# A helical minibinder against an ABM domain protein

The target is an ABM domain-containing protein from Pseudomonadota, and the sequence used here may cover just one domain of it. The site lies where its β-strands meet a helical stretch and the neighbouring loops. The binder has 68 residues, arranged as two helices joined by a loop.

Target sequence: MKHLIVSYAIKPDLVEENARLIRAVFDELNAQSPKGLRYAALRDDNGRFVHIVEQADGAPGLEEHASFRAFQKSFGDRCSARPEVRELAIIGAYAMMQDAAEYPAAG

Starting binder: QELSAEELRKLLFEMMWYTPWLEAQVNGGEGAEMSDEEFEEYLRLMRRLRRLYEERVREERERRRRRQ

Predicted complex (target, then binder):
Amino acid sequence: MKHLIVSYAIKPDLVEENARLIRAVFDELNAQSPKGLRYAALRDDNGRFVHIVEQADGAPGLEEHASFRAFQKSFGDRCSARPEVRELAIIGAYAMMQDAAEYPAAG
Amino acid sequence: QELSAEELRKLLFEMMWYTPWLEAQVNGGEGAEMSDEEFEEYLRLMRRLRRLYEERVREERERRRRRQ
């Protein structure tokens, strides 16, 4: 099992649209609860986004979800620079992102 | 000449995240949002690549099981 990290910058005028498309993906994933996928998306204040994806070998891809296809359609156009994509091995993790849906809502 | 499951996984990641940006750059700077037809072809290719990946994962798993 490998972790994928994707990092990219979004054109200023499209940052909120990118975030909206991502939120729709997570709404769909949380409703469907697919197996073999762990996934988080993060953003900073400057239009940079980071996706962290762990996917079991042979599990259905993100593109099987309509909301992810909607995100994909204009992704290249929204980027202001080349996306970075890297596969990483875990060295360790502690209480991060595994429980995002279980934390009490802070707002 | 067949790609391993690992090689196919890397191509899937590149197809999903890098290829859309690369196409926008190559196609003349408009950052062209894919037409509906171009996007459907992109999705078709992605599904085909994913199917090959899934098949290769199964084949490699079968080989490992025989050795155990």
């Amino acid at each position: 099992m490998k972790h994928l990290i994707v990092s990219y910058a979004i054109k200023p005028d499209l940052v909120e649209e990118n975030a909206r498309l991502i939120r729709a993906v997570f709404d769909e994933l949380n409703a469907q609860s697919p197996k073999g996928l762990r996934y988080a998306a993060l953003r900073d204040d400057n239009g940079r986004f980071v996706h962290i994806v762990e996917q079991a070998d042979g599990a259905p891809g993100l593109e099987e979800h309509a909301s992810f296809r909607a995100f994909q359609k204009s992704f290249g156009d929204r980027c202001s620079a080349r996306p970075e994509v890297r596969e990483l091995a875990i060295i360790g993790a502690y209480a991060m992102m595994q429980d995002a849906a279980e934390y009490p809502a802070a707002g | 000449q067949e790609l391993s499951a690992e090689e196919l996984r890397k191509l899937l990641f590149e197809m999903m995240w890098y290829t859309p940006w690369l196409e926008a750059q190559v196609n003349g700077g408009e950052g062209a949002e894919m037409s509906d037809e171009e996007f459907e072809e992109y999705l078709r290719l992605m599904r085909r690549l994913r199917r090959l990946y899934e098949e290769r994962v199964r084949e490699e798993r079968e080989r490992r099981r025989r050795r155990q």

All structures and binding outcomes here are computer predictions, not measurements. Each mutant is built on the baseline, meaning the best binder so far, and compared with it.

## Helix 2 and the target's helical stretch

We begin with p.Phe39Tyr, at a binder residue that rests against target Arg69, Gln72 and Lys73. The bottom line is improved predicted binding. Tyrosine keeps that packing and adds a hydrogen bond to Gln72, which also picks up contacts from the binder's Met16 backbone and Tyr42. The hydroxyl probably suits a surface with room for a ring and a polar partner beside it. This mutant becomes the baseline.

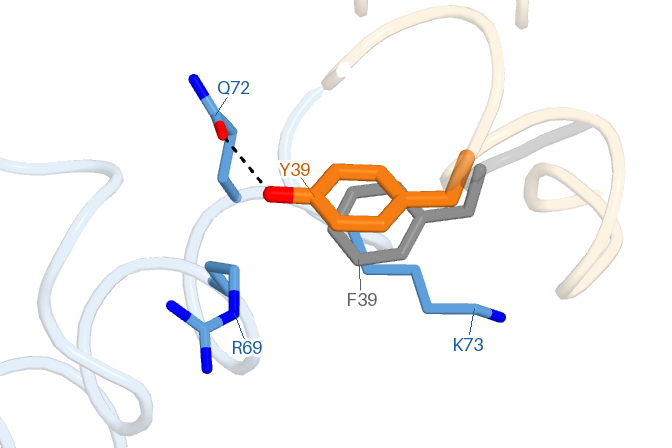
p.Phe39Tyr beside target Arg69, Gln72 and Lys73, with the old side chain gray, the new one orange and target residues blue. The close-ups each come from a single predicted structure, whose polar contacts are dashed; the description keeps to bonds found in a majority of the models.

Further along helix 2, p.Arg50Lys replaces an arginine that lies on target Gly61 and forms a salt bridge with Glu63. Relative to the baseline, the modelled interaction is much weaker. Lysine only grazes this patch, the salt bridge goes, and binder Pro20 leaves target Phe75. Charge alone seems insufficient without arginine's reach and flat guanidinium group.

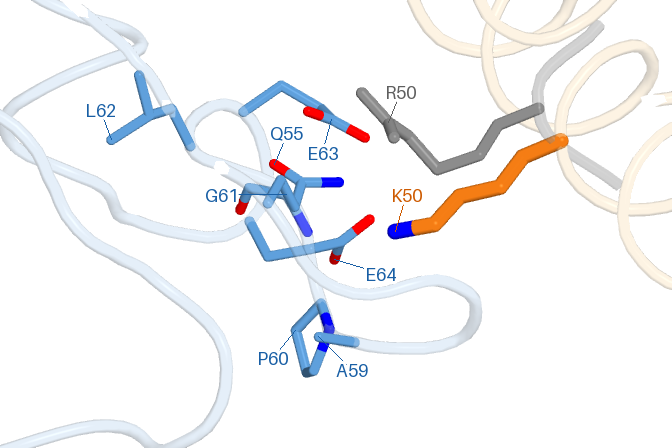
p.Arg50Lys with the target's Ala59 to Glu64 segment.

## The pocket and the rim of the site

In helix 1, p.Ala24Ile enlarges a side chain that sits against target Gly76. If the binder takes this on, its engagement will likely be severely impaired. Isoleucine touches both Gly76 and Asp77, but the binder loses its Pro20 contact with Phe75 and its Ala32 backbone hydrogen bond to Asp77. I suspect the branched side chain wedges apart a close fit.

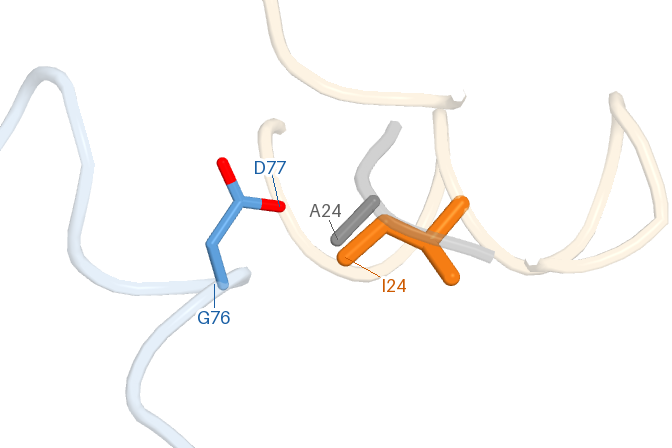
p.Ala24Ile against target Gly76 and Asp77.

The binder is next changed by p.Val57His, where the valine only brushes target Asp57. What follows for predicted binding is essentially no net effect. Histidine is just as marginal, and contacts elsewhere are reshuffled, mostly around the binder's loop. The position looks peripheral, and the baseline keeps valine.

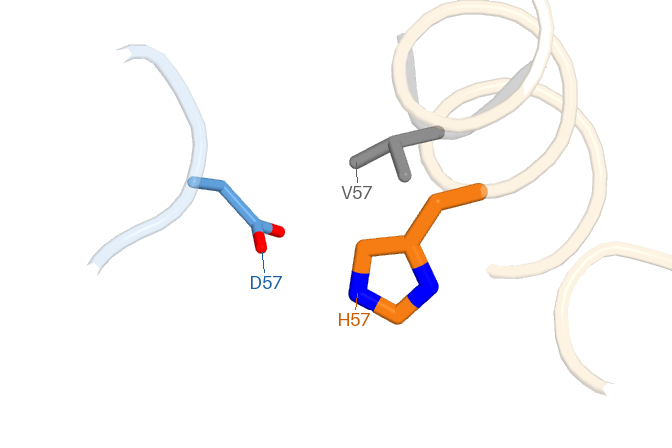
p.Val57His near target Asp57.

With p.Trp17Phe we reach a binder tryptophan nestled among target Val6, His51, Phe68, Phe71, Phe75 and Val85. If this mutation were made, binding would probably be badly compromised. Phenylalanine retains most of those neighbours but trades Val85 for Leu4, while binder Pro20 slips off Phe75. The larger indole presumably fills this mostly hydrophobic pocket better and holds the helix in register.

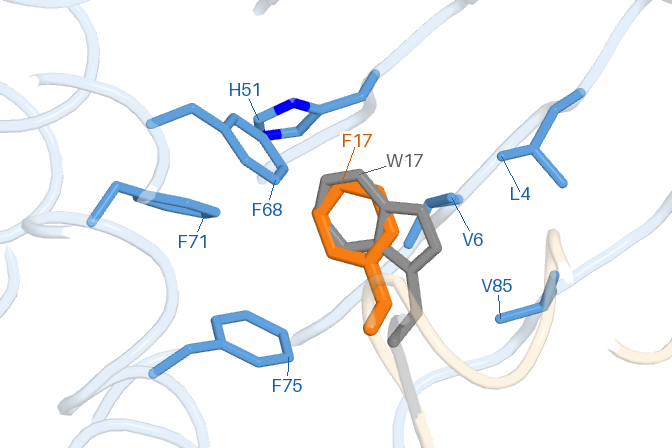
p.Trp17Phe among target Leu4, Val6, His51, Phe68, Phe71, Phe75 and Val85.

## Around the binder's connecting loop

The double mutant p.Ser35Asp/p.Asp36Ser alters a loop serine that scarcely reaches target Lys73 and an aspartate that forms a salt bridge with it. When you put both into the binder, predicted affinity falls. Neither new residue holds a steady contact, and the binder shifts, with its Arg9 moving from target Glu87 to Asp57. An acid placed one position earlier apparently cannot take over the salt bridge.

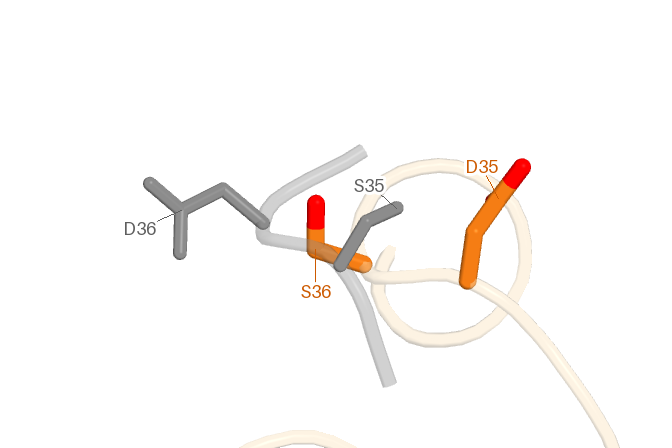
p.Ser35Asp/p.Asp36Ser, with the old binder laid onto the new pose and no target residue near enough to draw.

The single mutation p.Asp36Asn removes the charge from that same partner of target Lys73 while keeping its shape. The result is poorer predicted binding. Asparagine finds no lasting contact, and the binder shifts with the same Arg9 rearrangement. Since both replacements of Asp36 behave alike, its charge probably helps fix the binder's position.

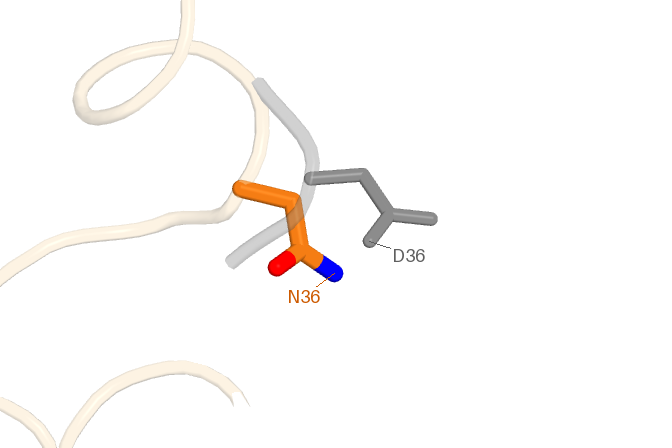
p.Asp36Asn, with the old binder overlaid on the new pose and no target residue within drawing range.

In p.Ala32Val/p.Met46Ala, the loop alanine hydrogen-bonds through its backbone to target Asp77, and the helix 2 methionine leans on Glu63. Against the baseline, the pair makes the computed interaction far weaker. Val32 hardly meets Asp77, Ala46 has no steady contact, and binder Pro20 again loses Phe75. A disturbed loop, lost packing or both could be responsible.

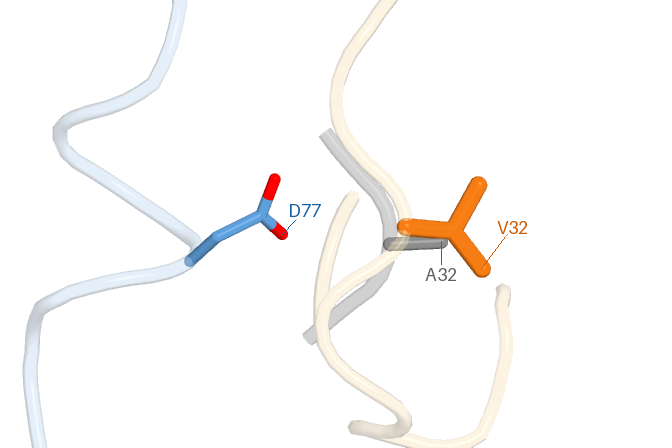
p.Ala32Val beside target Asp77.

## The faces of the two helices

Next comes p.Met16Leu/p.Ser35Thr. Binder Met16 touches target Phe68 and makes a backbone hydrogen bond to Gln72, while Ser35 skims Lys73. With these mutations, engagement will likely be greatly impaired. Leucine keeps methionine's contacts and adds Glu63, and threonine stays marginal, so the local contacts explain little. Elsewhere, binder Pro20 and Ala32 lose target Phe75 and Asp77, respectively. Either branched side chain might disturb the fit.

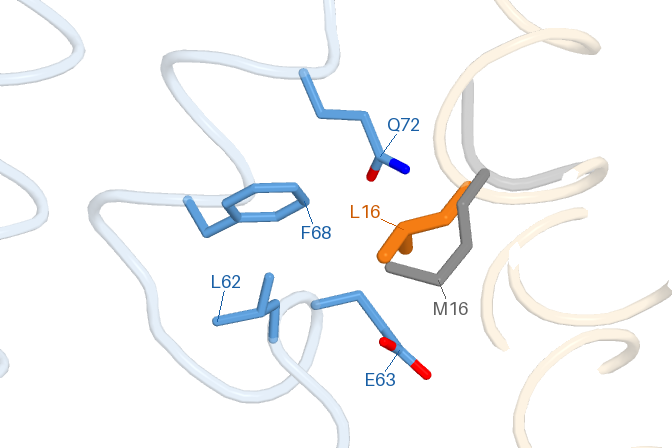
p.Met16Leu among target Leu62, Glu63, Phe68 and Gln72.

The mutation p.Arg47Thr removes a binder arginine that pairs with target Glu64 but also sits near the like charge of Arg69. What follows is an impairment of predicted binding. Threonine makes no stable contact, which suggests that the salt bridge is worth more than the repulsion costs.

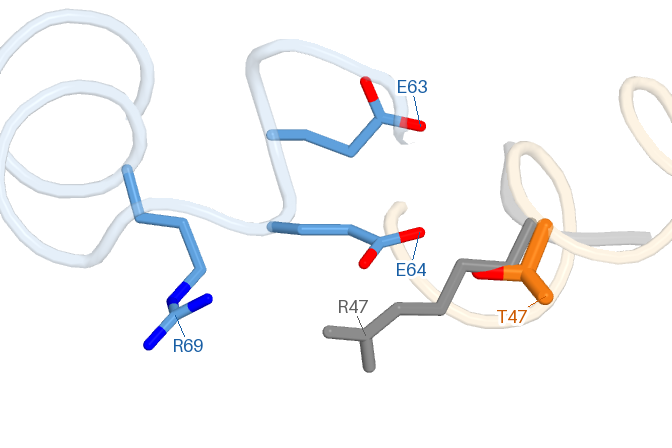
p.Arg47Thr near target Glu63, Glu64 and Arg69.

Back in helix 1, p.Tyr18Gln replaces a ring that lies against target Arg82. If it were made, binding would probably be improved. Glutamine hydrogen-bonds to Arg82 and the Pro83 backbone, and packs against Val85. Binder Met16 and Trp21 give up their hydrogen bonds, though Trp21 gains contact with target Cys79. An amide, both donor and acceptor, seems to suit this polar edge better than the ring. Gln18 joins the baseline.

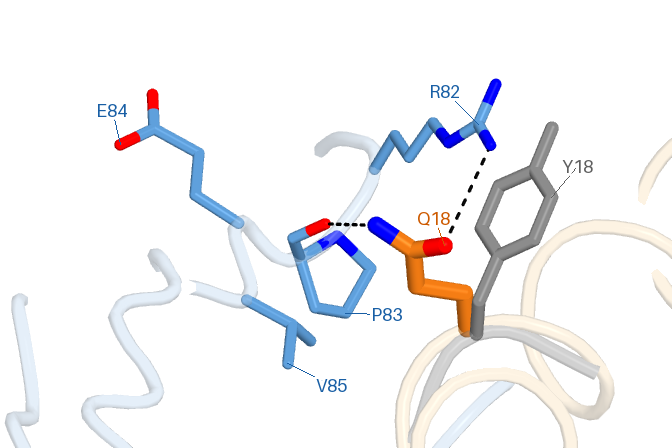
p.Tyr18Gln alongside target Arg82, Pro83, Glu84 and Val85.

In p.Tyr42Phe/p.Met46Leu, the tyrosine both packs against and hydrogen-bonds to target Gln72, and the methionine contacts Glu63. When you put these into the binder, modelled affinity rises. Phe42 still lies on Gln72, without the hydrogen bond, and Leu46 still lies on Glu63. No new contact explains the gain, and neither mutation can be credited alone. Leucine's lower flexibility may help. Both are carried forward.

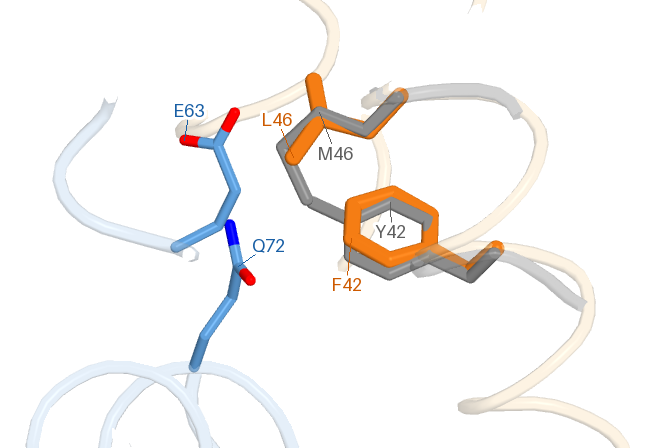
p.Tyr42Phe/p.Met46Leu with target Glu63 and Gln72.

## The loops and the Glu63 patch

With p.Ser35Gly, the binder's loop loses a side chain that only just reaches target Lys73. The upshot is that predicted binding is about the same. Glycine is equally detached, so the serine side chain seems to contribute little, though this does not show that larger residues fit. The baseline keeps serine.

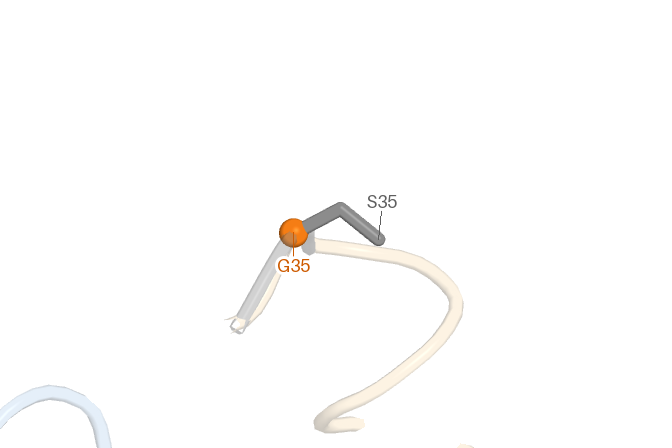
p.Ser35Gly, with no target residue close enough to draw.

The mutation p.Trp21Gln replaces a binder indole spread across target Cys79, Ala81, Arg82 and Pro83. Compared with the baseline, the predicted interaction is weaker. Glutamine touches Gly76 instead, and binder Gln18 loses Val85. Binder Leu22 picks up Pro83, but that evidently does not replace a broad ring covering this loop.

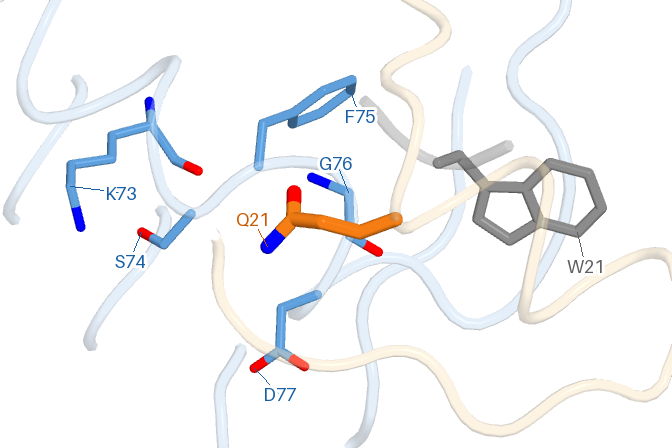
p.Trp21Gln beside target Lys73 to Asp77, with the old binder laid onto the new pose.

Then p.Arg50Leu puts a hydrophobic residue in place of the binder arginine that contacts target Gly61 and bridges to Glu63. If the binder adopts it, engagement will likely suffer heavily. Leucine makes no steady contact. Taken with the lysine mutant, this suggests a need for arginine's combination of length, shape and charge.

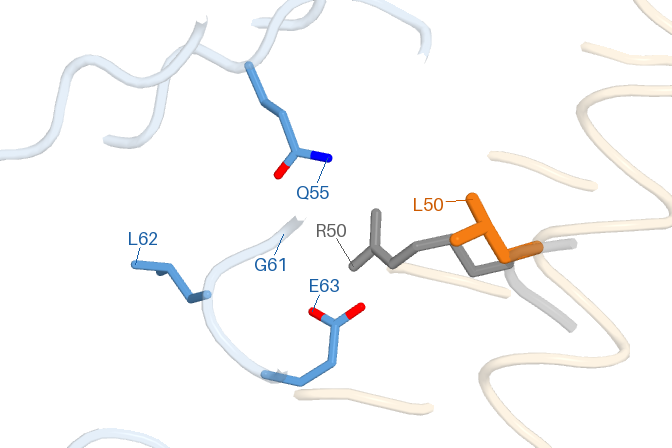
p.Arg50Leu near target Gln55, Gly61, Leu62 and Glu63.

The binder is changed by p.Leu46Tyr at the leucine that packs against target Glu63. Predicted binding declines. Tyrosine still touches Glu63, but nearby binder Arg50 lifts off Gly61 and hydrogen-bonds to the Ala59 backbone. The bulky ring may be nudging that arginine out of its preferred place, and leucine stays.

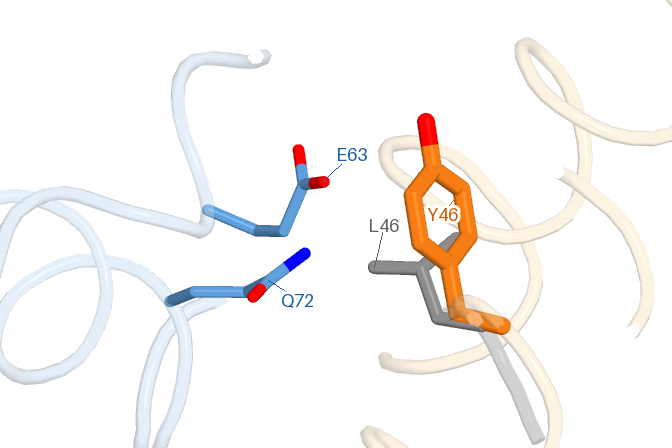
p.Leu46Tyr with target Glu63 and Gln72.

## What the target wants from a binder

The best design overall is p.Tyr18Gln/p.Phe39Tyr/p.Tyr42Phe/p.Met46Leu. It is predicted to bind far better than the starting binder, with a confidently modelled interface.

Final binder: QELSAEELRKLLFEMMWQTPWLEAQVNGGEGAEMSDEEYEEFLRLLRRLRRLYEERVREERERRRRRQ

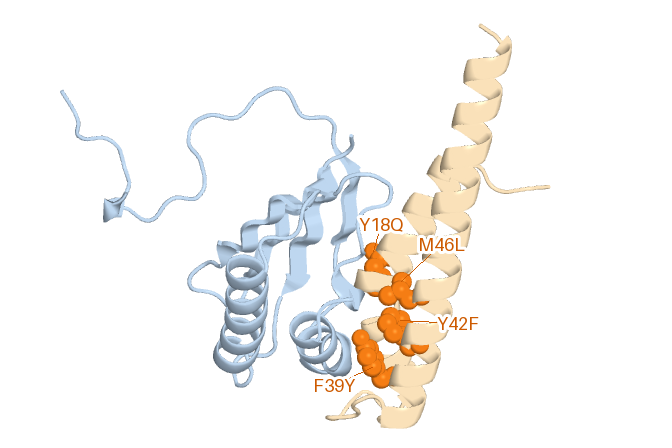
The final complex, with the target pale blue, the binder pale orange and side chains that differ from the start as orange spheres.

On binder helix 1, the predictions favor Trp17 in the hydrophobic pocket, Trp21 across the target's Cys79 to Pro83 loop, and Gln18 hydrogen-bonding at its edge. They also favor a small Ala24 against target Gly76. Binder Pro20 is never mutated, but its contact with target Phe75 disappears in most of the largest predicted losses, so it is worth watching.

On helix 2, they favor Tyr39 for both packing and hydrogen bonding at target Gln72, and Phe42 together with a medium-sized aliphatic Leu46. Charge pairing matters too: binder Asp36 with target Lys73, Arg47 with Glu64, and especially Arg50 with Glu63.

The predictions argue against shrinking either interface tryptophan, adding bulk at binder position 24, placing tyrosine at 46, or removing those salt bridges, even by swapping Arg50 for lysine. Binder positions 35 and 57 accept glycine and histidine, respectively, with no clear predicted gain.